User: What surface does this nanobody cover on its target, a protein from the Pseudomonas prophage PssSM-01?

Target: MENKVVIKAEMSSEQASALLASLKSEYSAALNEHWYADTYRYVPEQDRHTAIVLKNPAMGAQRRLIGALTYSLKTAK

Starting binder: QLQLVESGGGLVQAGGSMRLSCAASRNTSFLVVGWHRQAPGKQRELVAKILLGTPEYADSVKGRFTISRDNTKNTVYLQMNSLKVEDTAVYYCAALDYFIDTLYWGQGTQVTVSS

Here is the predicted structure of the unmutated complex.
């Protein structure tokens, strides 16, 4: 059985937008840092993104938060 | 592009059940999918969504409504039980591709709950 952590946090739309931008920037930087690393640079490019995320759980969590923040911000209107 | 078509709406008596379907033109496995509703004179509100396999519900429908997805049929469902007159609204299917920052909407299906 996989343990899961459930988080519920309320914030303003301004806070959500700022956090979303920060998360996207950090995710992109992490992806770029790993892209040419010896562990991944010989993985075919079409598979490399997935391989990187699999080995870096924080990036998986960032993806989930980016999706949640984006959906909430786009559907609040 | 992604096309979403809702179906299954209609007239139902209070206390009854109804299942809405949202047919997508391609696989939605990597998308955030959801149902929203808009009653006459009110703002559109979230009913339920699935974020990477995790469903979430508005407080007003918890325990009565269930969102689900069948990836083999590219279809998202909303099972609505114990319907109330207050559930009367146009129900819209939505899907977000957050990698290209694009939100898609269906055209809606009317649900009318009579007392």

Expert: It covers one face of a helix. Target Gly67 and Ala68 form a low patch, flanked by Arg63, Arg64 and Ile66 on one side and Thr70, Tyr71, Lys74 and Thr75 on the other. All structures and binding effects here are predicted, not measured. Numbering is sequential along each chain, rather than by an antibody scheme. Each trial builds on the baseline, the best design so far.

User: Briefly, what does p.Leu52Val do to binding?

Expert: Binder Leu52, in CDR2, rests against target Arg64 and makes a backbone hydrogen bond to it. The substitution is predicted to impair binding. No reliable pose emerges, but valine may be too short to lie along the arginine's hydrocarbon stem.

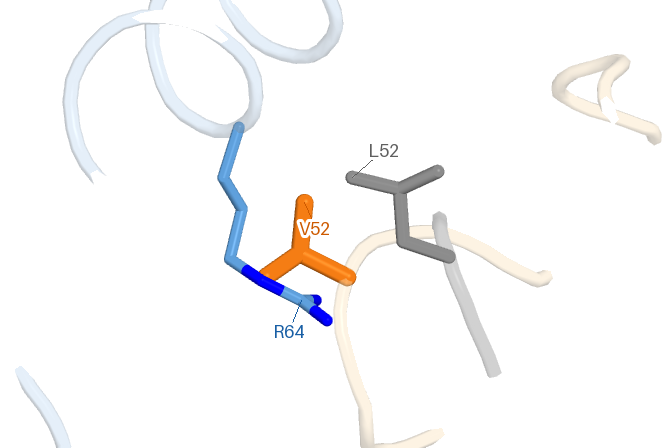
Binder p.Leu52Val is laid onto the baseline pose beside target Arg64, with the old side chain gray, the new one orange and the target blue. The close-ups each come from a single predicted structure, whose polar contacts are dashed; the text counts only contacts that most of the models share.

User: Does the variant with p.Val32Ile, p.Leu96Val and p.Leu103Gln retain less affinity than the baseline?

Expert: Binder Val32, in CDR1, touches target Tyr71. In CDR3, Leu96 meets target Thr70, Tyr71 and Lys74, and Leu103 meets Lys74 and Thr75. Yes, the variant is predicted to retain less. Its placement is uncertain, and any of these altered hydrophobic contacts could be responsible.

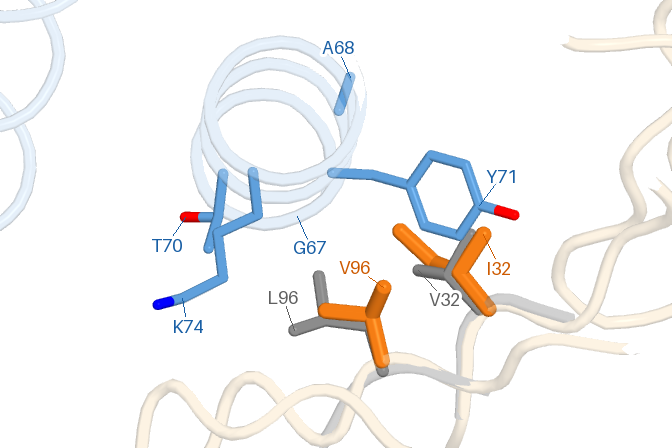
Binder p.Leu96Val and p.Val32Ile are overlaid on the baseline pose near target Gly67, Thr70, Tyr71 and Lys74.

User: Does binding get worse or better with p.Leu52Thr, p.Leu96Lys and p.Asp101Thr?

Expert: Besides the leucines on target Arg64 and around Tyr71, this replaces CDR3 Asp101, which forms a salt bridge with target Lys74. Binding is predicted to get worse. There is no dependable structure, though removing an acid and adding a lysine near Lys74 could turn attraction into repulsion.

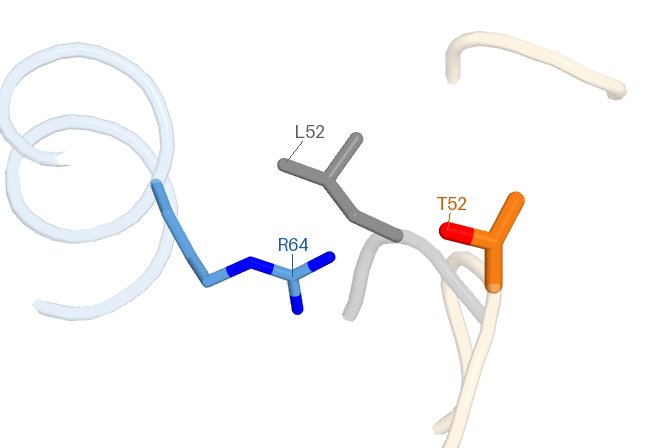
Binder p.Leu52Thr is overlaid on the baseline pose beside target Arg64.

User: How does p.Leu96Ile with p.Asp101Ala and p.Leu103Asp stack up against the baseline?

Expert: All three original binder residues contact target Lys74. The variant falls behind in predicted binding, with no settled pose. Perhaps the new aspartate cannot make up for the original salt bridge and leucine packing.

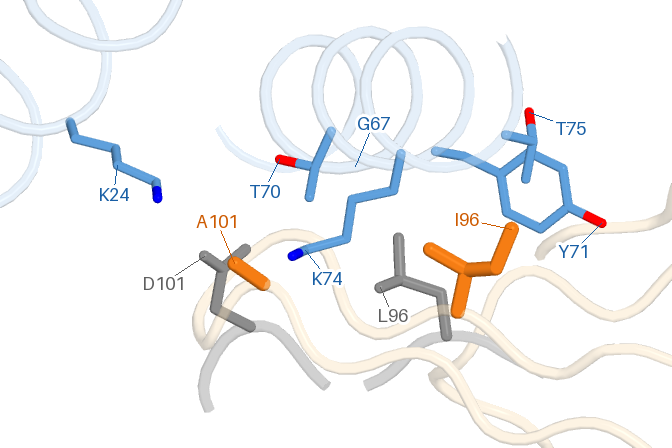
Binder p.Leu96Ile and p.Asp101Ala are overlaid on the baseline pose near target Lys24, Thr70, Tyr71 and Lys74.

User: Does p.Leu51Asp outperform the baseline?

Expert: Binder Leu51, in CDR2, covers target Arg64, Gly67 and Ala68, with a backbone hydrogen bond to Arg64. No, the variant is predicted to underperform. Its contacts are unresolved, but burying a charge against this nonpolar patch is probably costly, even with an arginine nearby.

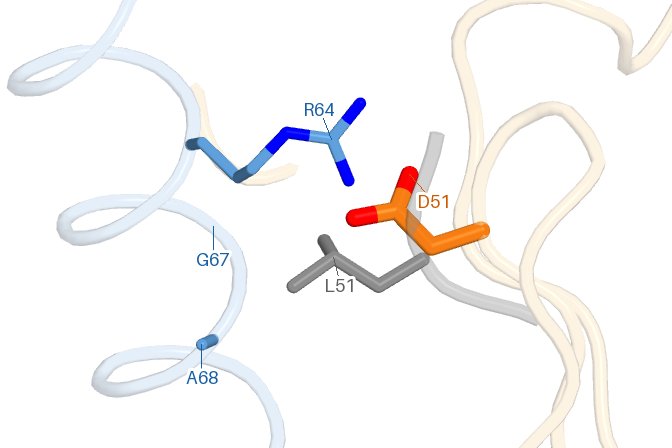
Binder p.Leu51Asp is overlaid on the baseline pose beside target Arg64, Gly67 and Ala68.

User: Briefly, p.Ala94Ile and binding?

Expert: Binder Ala94, at the base of CDR3, only grazes target Tyr71. The substitution improves predicted binding and enters the baseline. Ile94 now packs against the tyrosine, suggesting that the larger hydrophobic side chain fills spare room. Elsewhere, binder Leu31 gains a contact with target Gly67, while binder Tyr98 loses its own.

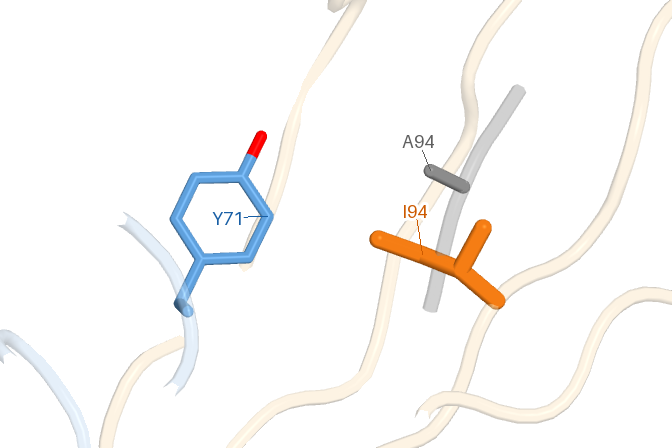
Binder p.Ala94Ile is shown beside target Tyr71.

User: Does p.Tyr98Phe retain less affinity than this new baseline?

Expert: Binder Tyr98, in CDR3, now lies against target Tyr27 and Ile66. Yes, predicted affinity is far lower, and the variant cannot be placed reliably. Only a hydroxyl is removed, so a ring here may need its polar tip, although the contacts do not explain why.

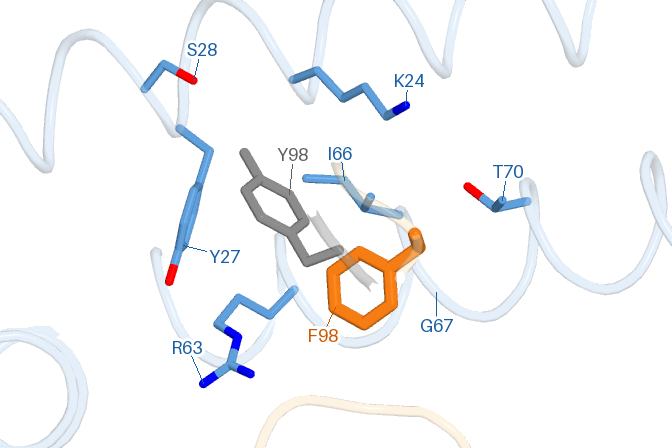
Binder p.Tyr98Phe is shown among target residues including Tyr27, Arg63, Ile66 and Thr70.

User: Is binding worse or better with p.Val32Ser, p.Leu96Thr and p.Tyr98Val?

Expert: In the baseline, binder Val32 touches target Tyr71, Leu96 touches Thr70 and Tyr71, and Tyr98 touches Tyr27 and Ile66. Predicted binding is far better, and all three substitutions join Ile94 in the baseline.

The pose shifts. Binder Ser32 hydrogen-bonds to the backbone of target Gly67 and Ala68 and nestles against Gly67 and Tyr71. Binder Thr96 meets target Gly67, Thr70 and Tyr71, while Val98 meets target Tyr27, Arg63 and Ile66. In CDR1, Ser29 gains a backbone hydrogen bond to target Arg64, and Phe30 reaches target Val53 and Leu54. Binder Leu31 and Leu51 leave Gly67, and Leu51 gives up its hydrogen bond to Arg64.

Glycine leaves the helix backbone accessible, so smaller side chains plausibly allow a closer fit. This trial alone cannot divide the credit.

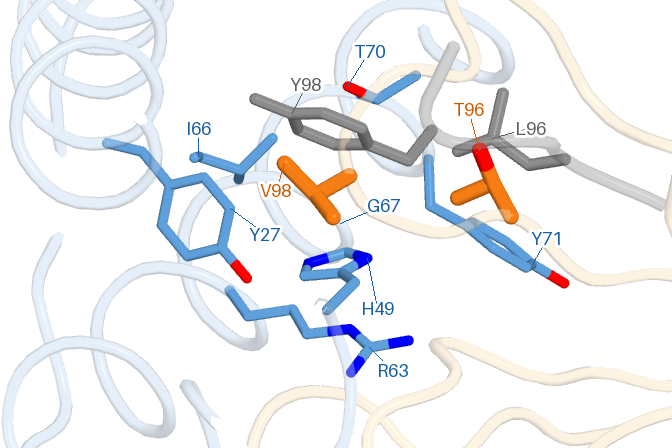
Binder p.Tyr98Val and p.Leu96Thr are shown with target Tyr27, Arg63, Ile66, Gly67, Thr70 and Tyr71.

User: How does p.Thr96Leu stack up against that baseline?

Expert: Binder Thr96 sits against target Gly67, Thr70 and Tyr71. Restoring leucine puts predicted binding far behind, without a trustworthy pose. This isolates position 96: threonine matters in this design, probably because leucine is too bulky for the shifted fit.

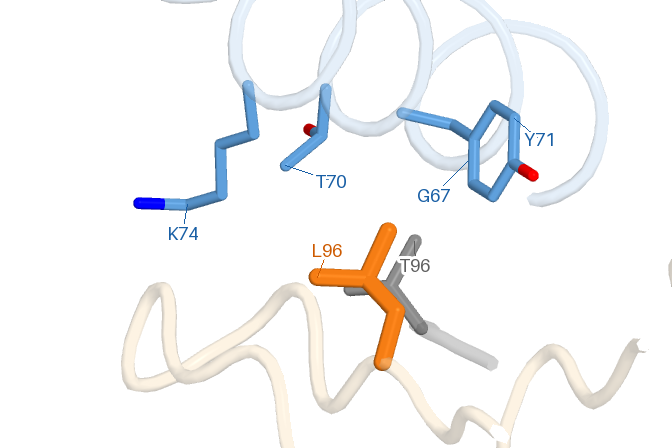
Binder p.Thr96Leu is shown with target Gly67, Thr70, Tyr71 and Lys74.

User: Does the combination of p.Thr54Ser, p.Thr96Leu and p.Val98Phe outperform the baseline?

Expert: Binder Thr54, in CDR2, has no consistent contact now. Thr96 faces the patch around target Gly67, and Val98 touches target Tyr27, Arg63 and Ile66. No, it is predicted to underperform by a wide margin, and its docking is unclear. Leu96 could suffice to explain that, so the effect of Phe98 remains unknown.

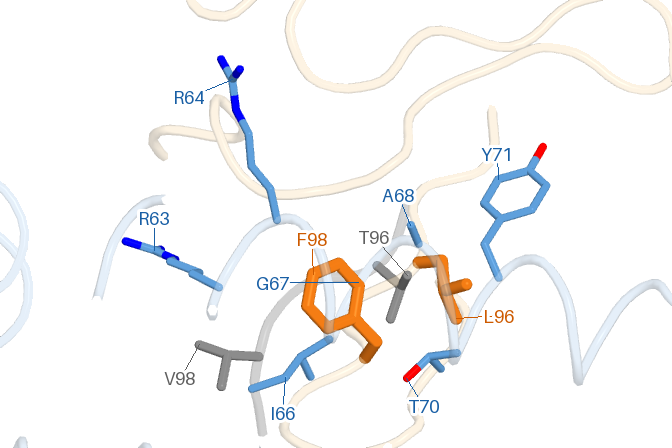
Binder p.Val98Phe and p.Thr96Leu are overlaid on the baseline pose near target Arg63, Ile66, Gly67 and Tyr71.

User: Briefly, what do p.Phe30Asn, p.Leu51Phe and p.Glu56Asp do to binding?

Expert: Binder Phe30 spans target Val53, Leu54, Gly60, Arg63 and Arg64. Leu51 touches target Ala68 and Tyr71, while Glu56, also in CDR2, has no lasting partner. The substitutions greatly impair predicted binding. No convincing pose results, but asparagine would cover less nonpolar surface than Phe30, and a ring at binder position 51 might crowd the helix.

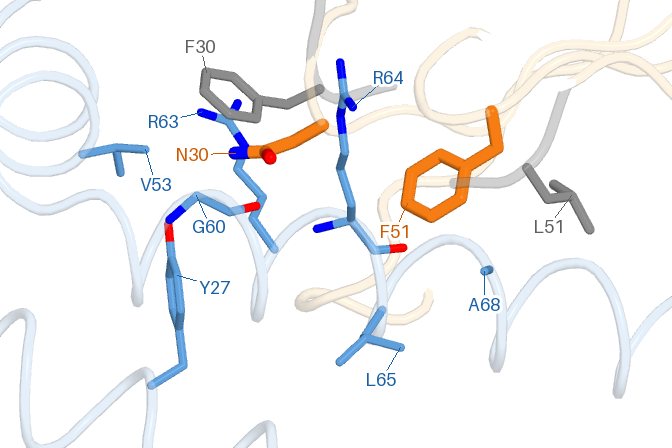
Binder p.Phe30Asn and p.Leu51Phe are overlaid on the baseline pose near target Val53, Gly60, Arg63, Arg64 and Ala68.

User: Does p.Ser32Val retain less affinity than the baseline?

Expert: Binder Ser32 hydrogen-bonds to the target backbone at Gly67 and Ala68. Yes, the variant is computed to retain far less. Its geometry is uncertain, but valine adds a branch and lacks the hydroxyl. Serine therefore matters in its own right, probably through its size, its hydrogen bonds or both.

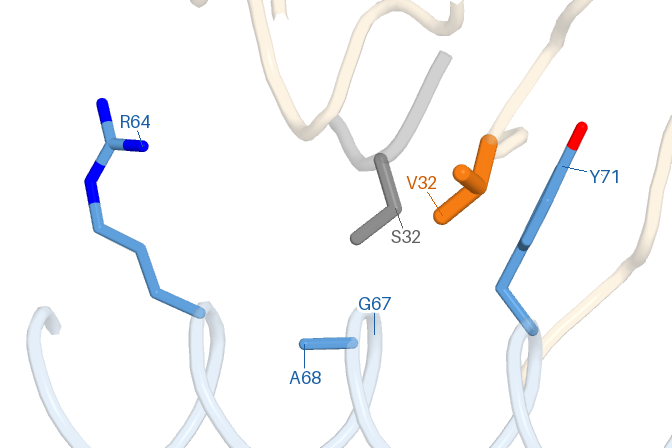
Binder p.Ser32Val is shown with target Arg64, Gly67, Ala68 and Tyr71.

User: Does binding get worse or better with p.Leu51Phe, p.Thr54Ser and p.Thr96Leu?

Expert: Binder Leu51 and Thr96 both contact target Tyr71 and the low patch beside it, while Thr54 has no regular partner. Far worse, the predictions say, with no clear bound arrangement. Leu96 is again a sufficient suspect, so this says little about the other two substitutions.

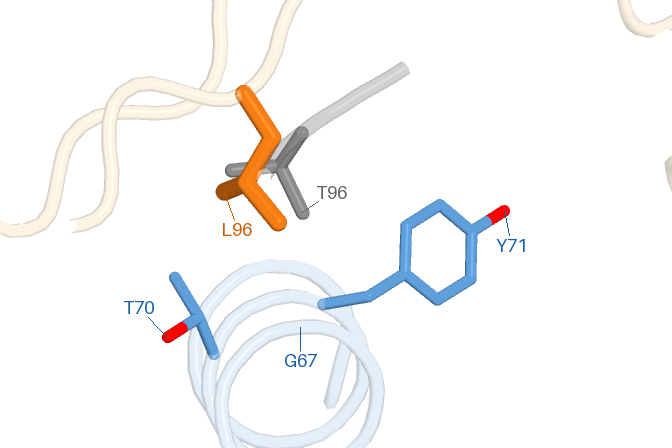
Binder p.Thr96Leu is shown with target Gly67, Thr70 and Tyr71.

User: How does p.Ser32Leu with p.Leu52Ile and p.Ile100Thr stack up?

Expert: Binder Ser32 bonds to the helix backbone, Leu52 lies on target Arg64, Leu65 and Ala68, and CDR3 Ile100 just brushes target Thr70. The variant is far behind in predicted binding.

Leu32 holds no stable contact, and Ile52 keeps Arg64 and Ala68 but loses Leu65. Binder Ser29 loses its bond to Arg64, and Phe30 leaves target Val53 and Leu54. New contacts, including a backbone hydrogen bond from Thr100 to target Lys24, do not compensate. Leucine may not fit serine's space, displacing CDR1.

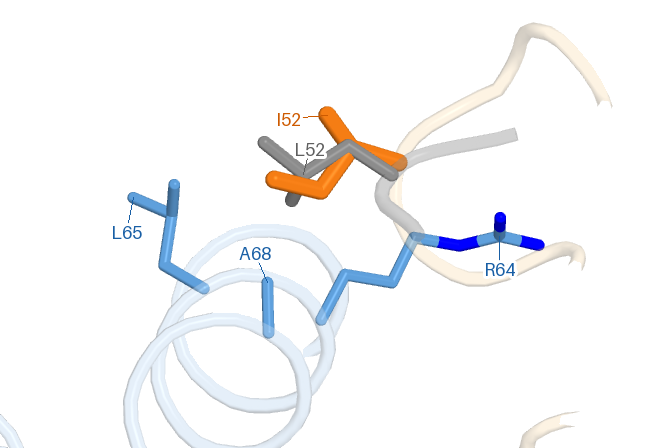
Binder p.Leu52Ile is shown with target Arg64, Leu65 and Ala68.

User: Does the variant with p.Phe30Ile, p.Ser32Met and p.Thr96Lys outperform the baseline?

Expert: Binder Phe30 covers the patch around target Val53, while Ser32 and Thr96 both meet target Gly67 and Tyr71. No, its predicted binding is far weaker. It has no credible pose, though long side chains at binder positions 32 and 96 would plausibly obstruct the close approach, and isoleucine lacks the ring's reach.

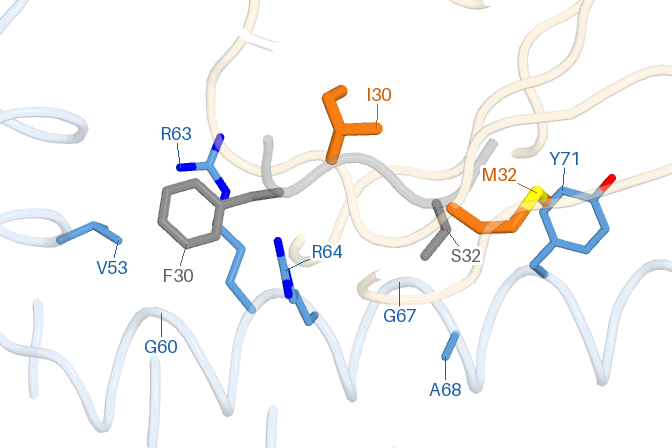
Binder p.Phe30Ile and p.Ser32Met are overlaid on the baseline pose near target Val53, Arg64, Gly67 and Tyr71.

User: Briefly, how do p.Ile94Met, p.Val98Asn and p.Phe99Asn affect binding?

Expert: In CDR3, Ile94 touches target Tyr71, Val98 touches target Tyr27, Arg63 and Ile66, and Phe99 touches target Tyr27, Leu31 and His49. The substitutions sharply impair predicted binding.

Met94 still meets Tyr71, but Asn98 trades its packing for a hydrogen bond to Arg63, and Asn99 finds no steady partner. Binder Ile100 gains contacts with target Ile66 and Thr70, while CDR1 loses the Ser29 hydrogen bond and its reach to target Val53 and Leu54. Lost hydrophobic cover around Tyr27 is a likely cause, though no substitution is isolated.

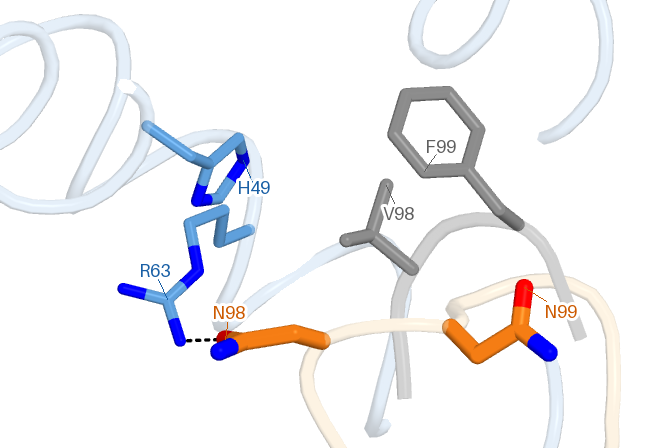
Binder p.Val98Asn and p.Phe99Asn are shown near target His49 and Arg63, with the old binder laid onto the new pose.

User: Which design is best overall, and what does this target want?

Expert: The best carries p.Val32Ser, p.Ala94Ile, p.Leu96Thr and p.Tyr98Val. It is predicted to bind far better than the start, with moderate confidence in its interface.

Final binder: QLQLVESGGGLVQAGGSMRLSCAASRNTSFLSVGWHRQAPGKQRELVAKILLGTPEYADSVKGRFTISRDNTKNTVYLQMNSLKVEDTAVYYCIATDVFIDTLYWGQGTQVTVSS

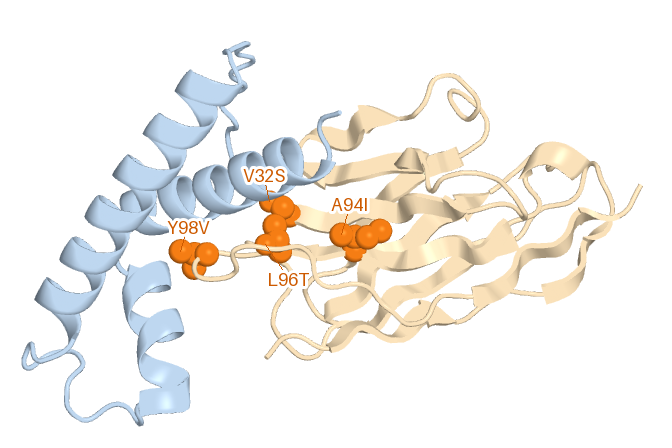
The whole final complex shows the target in pale blue and the binder in pale orange, with side chains that differ from the start as orange spheres.

The predictions favor small hydroxyl-bearing residues, binder Ser32 and Thr96, against the helix at target Gly67, and a larger hydrophobic residue, Ile94, against target Tyr71. Single substitutions support each choice.

Around that center, they favor nonpolar cover: binder Phe30 on target Val53 and Leu54, Leu51 and Leu52 around target Ala68, and Val98 and Phe99 around target Tyr27. Support for Phe30, Val98 and Phe99 comes only from combined substitutions and modelled contacts. Binder Asp97 and Asp101 form salt bridges with target Arg63 and Lys24, respectively. Binder Arg26 and Arg69 sit near target Arg63 and Arg64, possible repulsions that remain untested.

The predictions argue against added bulk at binder positions 32 and 96, an acid at 51, a shorter side chain at 52 and, less certainly, polar replacements at 30, 98 and 99.